# Fitting a minibinder to a DUF4240 protein

How does a small helical protein grip a surface that mixes charge with grease? This site on a DUF4240 domain-containing protein from Micromonospora is rich in acidic side chains, with aromatic, aliphatic and a few basic groups among them. A binder must pay for displacing water from charged groups while covering the nonpolar ones.

Target sequence: MTGFWVLIEESAGQADRAWWIERRLAARTPAEIVEFDIAFTAARRRAETWTVWAAGYRIMSGLCSADGFWYFLPWLVGLGRDSFDRVVADPDALADVPQVRRLAGLKMDRWTDDDWPEWEALNYVSRQAYDTVTGENEGIIDALRALHHEYPEDPAPTGDEWDFDDEAEMGRRLPRLSALFPTRR

Starting binder, 63 residues: MSLEDRLGPSLYGFTVEELEKMTPEELRAVMRESATREIREKNPERFRALRRLIVKLIYKRER

The predicted pose of the binder on its target:
């Protein structure tokens, strides 16, 4: 657990964060790589709620499919432990996150591809490192199953679902994010 | 360079002309309909180009 967040947070100083993590994991044993994946999956699951999806949906102006949400979750992990824990407890606190405030200051048609709050590559670092160390193809899936852990590939959010296009409900549930990212019109 | 020059033929079975006729809500739905993991995985550059087009079209219409 503590080693997981250390790797996440130390990666912030690296030009290619996901590759740096993958390299560090590939220097570990297969069991240690599996431990990292279990910790990552548990952290990602904590954020896997309808309210967090609504937050991503609002930030990305409705351009947040199930895949968009699946890549938003690792991006949230990438904020580091303290910010991540705060956002899980209160997704509206994303309105205080500097990376989110920067996006609110940019017209979305000026976002570069790297501006999007998505970190797809983090979902794959454990699998790729495990295959490097073992010579297997997606071998981590069987290793996880033997320990009674799953390897999720799609979101299954918990909590209260609502219509993210319902402006009144969005304003009630996520007042600060709704103010920071007003709808156009 | 025009958007058509950058994208070429349509993605998801829509032409650029068809996308240009859509409402902002329809354009958002195109991006959400993407059972798009396969398309993002197979051709991420084309996915990103489509997303850039969709965002520009939405901003044009909602002004």

All structures here are predictions, and the binding outcomes are computed from them, not measured. Mutations are always in the binder, and each candidate is made from and compared with the best design so far.

## Helix 4 and its neighbours

The first candidate changes A to Y at position 35, R to G at 40 and I to V at 58. Loop residue A35 grazes target D67, R40 in helix 4 lies against target Y71 and forms a salt bridge with E118, and I58 in helix 5 rests on target L63. Predicted binding is much weaker, with no reliable placement of the binder. Glycine removes R40's side chain and favors helices poorly, though the other mutations may contribute.

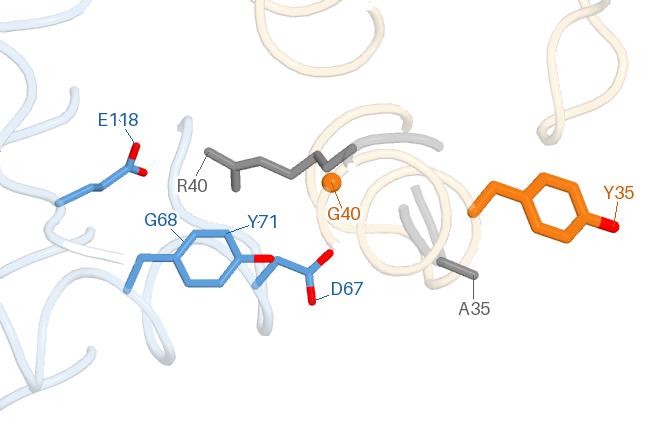
R to G at 40 and A to Y at 35 near target D67, Y71 and E118, with old side chains gray, new ones orange and target residues blue. These views use one predicted model apiece and draw its polar contacts as dashes; the text counts only contacts that most of the models share.

Next come R to M at position 32, R to H at 37 and R to E at 61. From helix 3, R32 hydrogen-bonds to target Y57 and the G62 backbone. R37 in helix 4 pairs with target D67 and D154, while R61 in helix 5 has no steady partner. Predicted affinity is about the same, and the starting design stays. M32 packs against target C64 and S65, and H37 hydrogen-bonds to S65 and D67, perhaps offsetting the lost contacts.

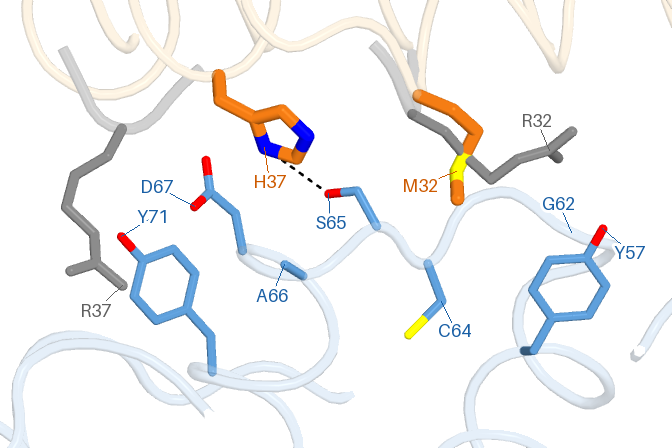
R to M at 32 and R to H at 37 near target Y57, C64, S65 and D67.

Another candidate carries R to M at position 40 and, in helix 5, I to W at 54 and Y to K at 59. R40 pairs with target E118, I54 brushes target L63, and Y59 covers target K107, M108 and D109. The modelled interaction gets far weaker, leaving the arrangement uncertain. Methionine cannot form a salt bridge, and the bulky tryptophan may crowd its neighbours.

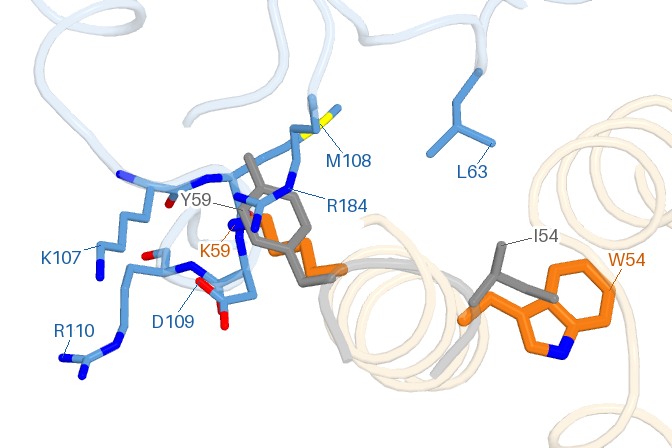
Y to K at 59 and I to W at 54, overlaid on the earlier pose, near target L63, K107, M108 and D109.

R to S at position 40 now accompanies R to P at 48 and E to Y at 62, both in helix 5. R40 contacts target Y71 and E118, R48 pairs with target D113, and E62 skims target R184. Predicted affinity falls sharply, and no dependable complex emerges. Serine is probably too short to replace R40, and proline may distort the helix.

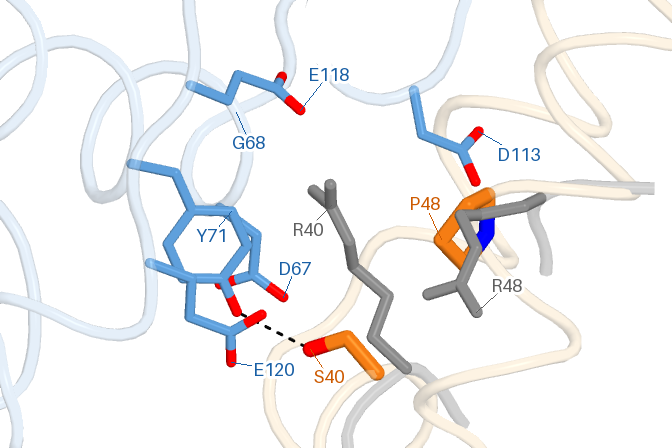
R to S at 40 and R to P at 48 near target Y71, D113 and E118.

The next mutations are R to E at position 40, R to A at 51 and R to K at 63. R51 lies on target W116 from helix 5 and shares target E118 with R40. Terminal R63 sits near the like charges of target K107 and R184. Predicted binding is far weaker, with the binder's position unresolved. A likely cause is that E118 loses both arginine partners and is offered an acid instead.

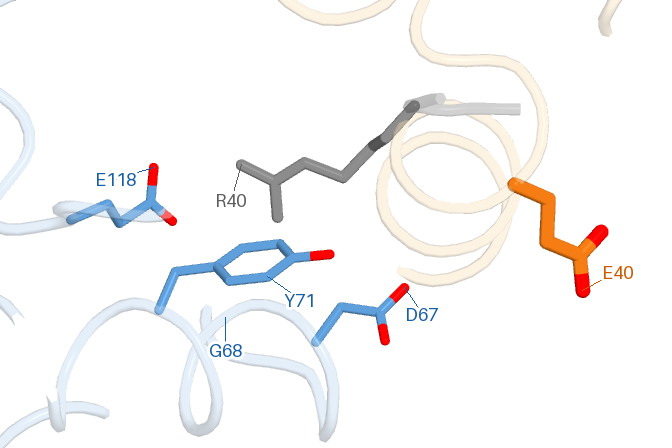
R to E at 40, overlaid on the earlier pose, near target Y71 and E118.

## Helix 5 and the rim

One candidate combines S to R at position 34, R to Y at 51 and V to M at 55. Loop residue S34 has no lasting contact, R51 meets target W116 and E118, and V55 in helix 5 nestles against target M108, D109 and W116. The modelled interaction gets much weaker and yields no trustworthy structure. Tyrosine lacks arginine's charge, and methionine may overfill the space around valine.

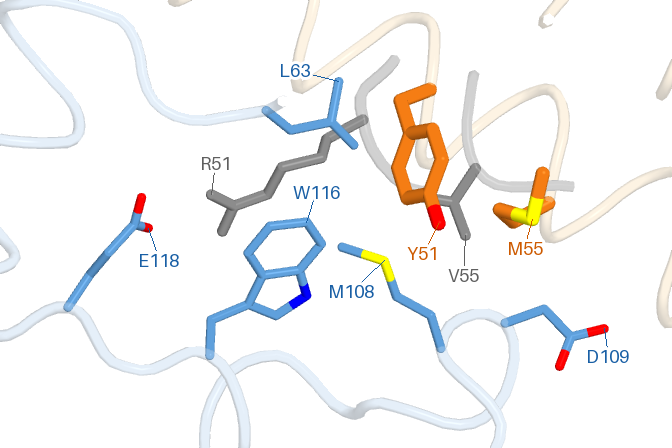
R to Y at 51 and V to M at 55 near target M108, W116 and E118.

The following candidate has E to K at position 25, R to K at 48 and E to Y at 62. E25 in helix 3 lies near the similarly charged target D165, R48 pairs with target D113, and E62 just reaches target R184. Predicted affinity is lower. K25 finds no steady partner, K48 touches D113 without a salt bridge, and Y62 packs on target R184 and R185 and hydrogen-bonds to the R184 backbone. These contacts do not clearly explain the decline.

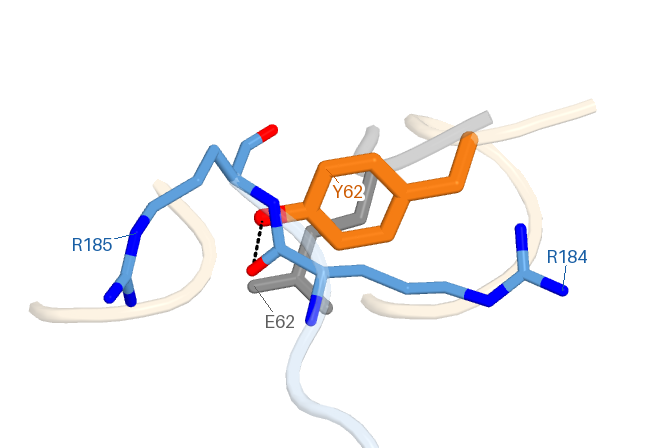
E to Y at 62 beside target R184 and R185.

E to Y at position 62 returns with R to H at 51 and R to Y at 63. The original E62 and R63 lie near target R184, and R51 contacts target W116 and E118. Predicted binding is much weaker, and the docking is doubtful. Histidine, shorter and mostly neutral, probably substitutes poorly opposite E118.

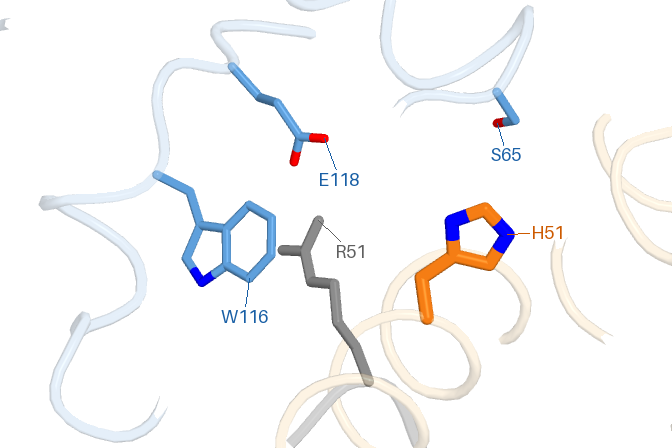
R to H at 51 near target W116 and E118.

Now E to D at position 25 joins R to N at 48 and R to E at 63. E25 and R63 face like charges, at target D165 and target K107 and R184 respectively, while R48 pairs with target D113. The modelled interaction gets stronger, making this the best design so far. Neither D25 nor E63 has a steady contact, and N48 rests on D113 without a salt bridge. Relief of repulsion is a plausible reason, although no mutation can be credited alone.

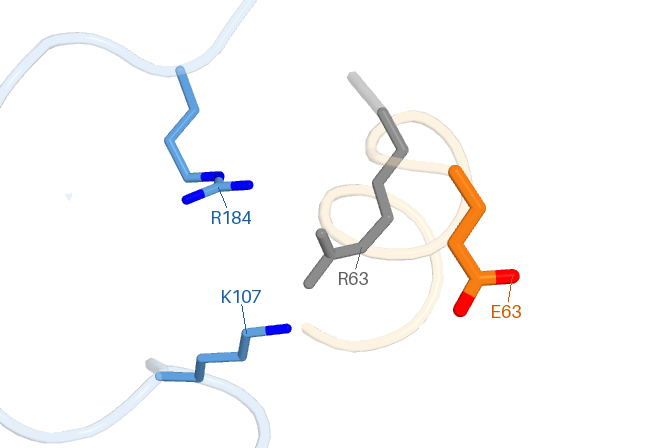
R to E at 63 near target K107 and R184.

On that background come A to I at position 35, L to F at 50 and Y to N at 59. Neither A35 in its loop nor L50 in helix 5 steadily touches the target. Y59 spreads over target K107, M108, D109 and R184 and hydrogen-bonds to the M108 backbone. Predicted affinity is higher, and all three mutations are carried forward.

I35 and F50 also lack steady target contacts, while N59 hydrogen-bonds to target D109. Elsewhere, binder E41 gains a hydrogen bond to target Y71 as R37 loses one, and binder E62 loses its salt bridge to target R184. The small amide may suit D109, but changes within the binder could matter too.

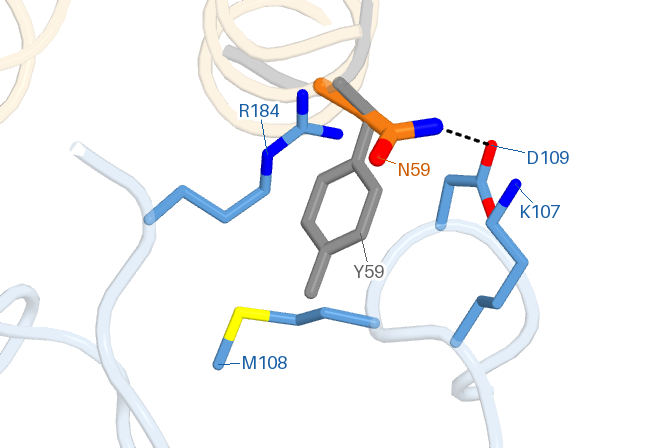
Y to N at 59 near target K107, M108, D109 and R184.

## Helices 3 and 4 along the target's loops

The next candidate makes R to Y at position 37, E to Q at 41 and N to H at 48. R37 pairs with target D67 and D154 and hydrogen-bonds to the E153 backbone. E41 in helix 4 hydrogen-bonds to target Y71 and Y124, close to acidic E120, and N48 touches target D113. Predicted binding is weaker. Y37 merely packs on D67, Q41 retains only the Y71 bond, and H48 still touches D113. The lost polar contacts may outweigh any relief of repulsion from E120.

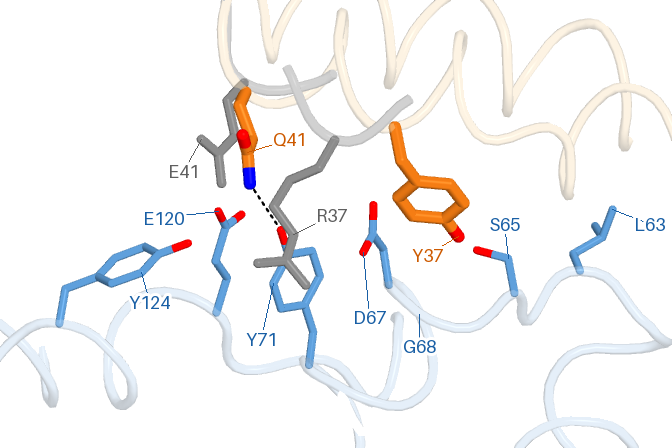
R to Y at 37 and E to Q at 41 near target D67, Y71, E120 and Y124.

R to T at position 32, R to F at 37 and I to H at 58 follow. R32 lies along target Y57, C64 and S65, R37 engages target D67 and D154, and I58 now only grazes target L63. The modelled interaction gets far weaker, with no convincing fit. Threonine may lack the reach of arginine or methionine, and phenylalanine lacks the side-chain hydrogen bonding of arginine or histidine.

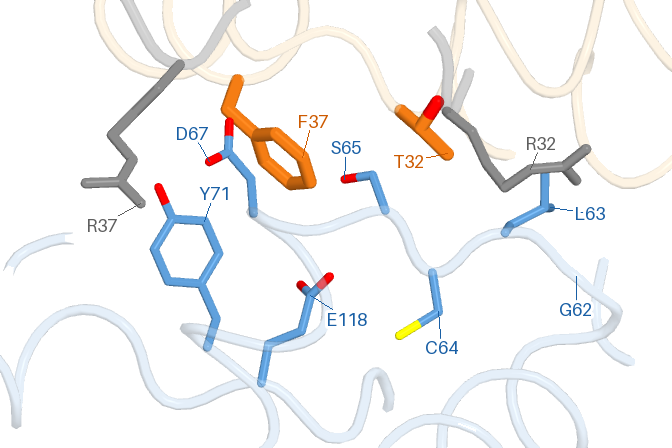
R to T at 32 and R to F at 37 near target C64, S65 and D67.

Another combination is R to Y at position 28, R to H at 32 and N to Q at 48. R28 in helix 3 hydrogen-bonds to target S61 and lies across G62 and L63. R32 contacts the same loop, and N48 meets target D113. Predicted affinity is much lower, and the binding mode is unclear. Rigid rings may follow this loop less well than long, flexible side chains.

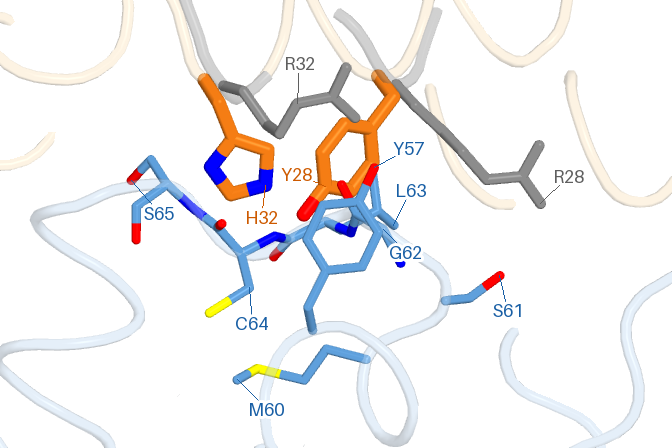
R to Y at 28 and R to H at 32, overlaid on the earlier pose, near target Y57, S61, G62 and L63.

## The patch around target W116 and the binder's tail

Here the mutations are R to A at position 32, V to L at 55 and E to P at 63. R32 packs along target C64 and S65, V55 contacts target M108, D109 and W116, and E63 now forms a salt bridge with target K107. Predicted binding drops steeply, without a credible complex. Alanine gives up reach and proline gives up charge, while leucine, like methionine, may be too large at 55.

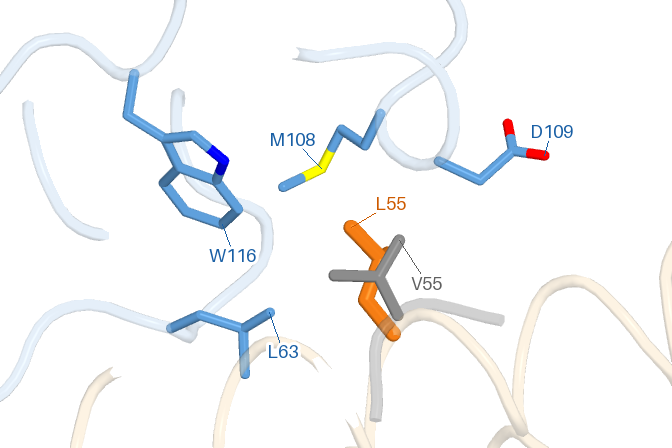
V to L at 55 near target M108, D109 and W116.

Within helix 5, a candidate changes R to V at position 51, I to L at 58 and E to R at 62. R51 meets target W116 and E118, I58 lightly touches target L63, and E62 rests on target R184. The modelled interaction gets much weaker, and the placement is unreliable. Valine cannot pair with E118, and R62 may repel R184.

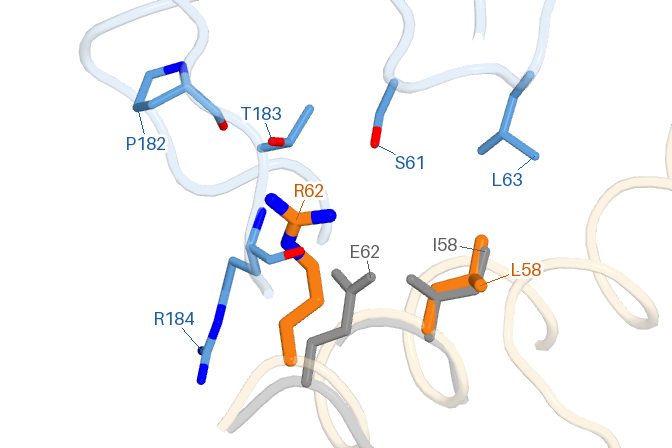
E to R at 62 and I to L at 58, overlaid on the earlier pose, near target L63 and R184.

R to E at position 51 then appears with E to D at 62 and E to A at 63. The original residues contact target W116 and E118, R184, and K107, respectively. Predicted affinity is far lower, with no well-defined arrangement. Glutamate at 51 would probably repel E118, and alanine cannot pair with K107.

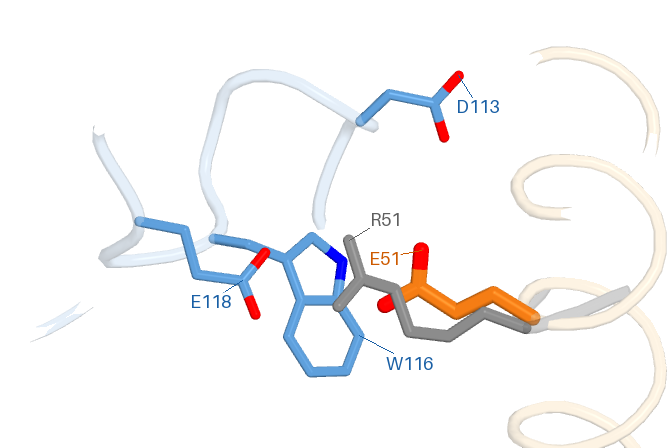
R to E at 51, overlaid on the earlier pose, near target D113, W116 and E118.

## What the target asks of a binder

The best design overall carries D25, I35, N48, F50, N59 and E63. Its interface is confidently modelled, and its predicted binding is far stronger than the starting design's.

Final binder: MSLEDRLGPSLYGFTVEELEKMTPDELRAVMRESITREIREKNPERFNAFRRLIVKLINKREE

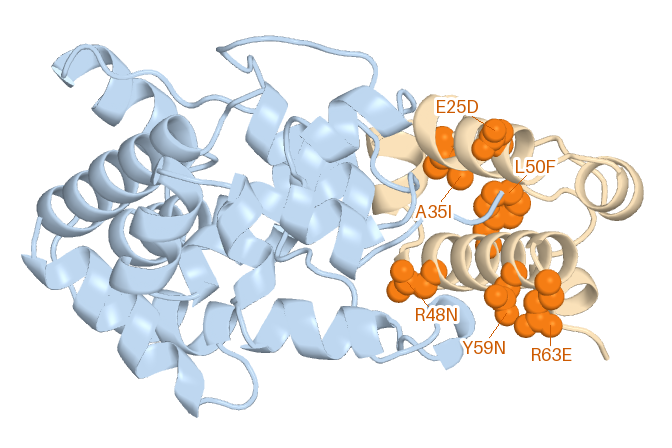
The whole final complex, with the target pale blue, the binder pale orange and side chains that differ from the start as orange spheres.

Since mutations always come in groups, preferences at single positions remain inferences. The predictions most consistently favor arginine at binder positions 40 and 51, each lying against a target aromatic ring, Y71 or W116, while pairing with E118. They also favor compact valine at 55, against target M108 and W116.

Along the target loop from S61 to S65, the favored arrangement keeps binder R28, M31 and a long side chain at 32. Position 37 appears to need a hydrogen-bond donor for target D67: arginine serves, as does histidine in combination with M32. Binder E41 reaches the target's tyrosines, and R52, never varied, pairs with target D113.

Toward the rim, the favored design has asparagine at 48 and 59, beside target D113 and D109, and glutamate at 62 and 63, near target R184 and K107. The predictions argue against stripping arginines from around E118, enlarging position 55, shortening position 32, putting tyrosine or phenylalanine at 37, or facing the target's basic edge with positive charge.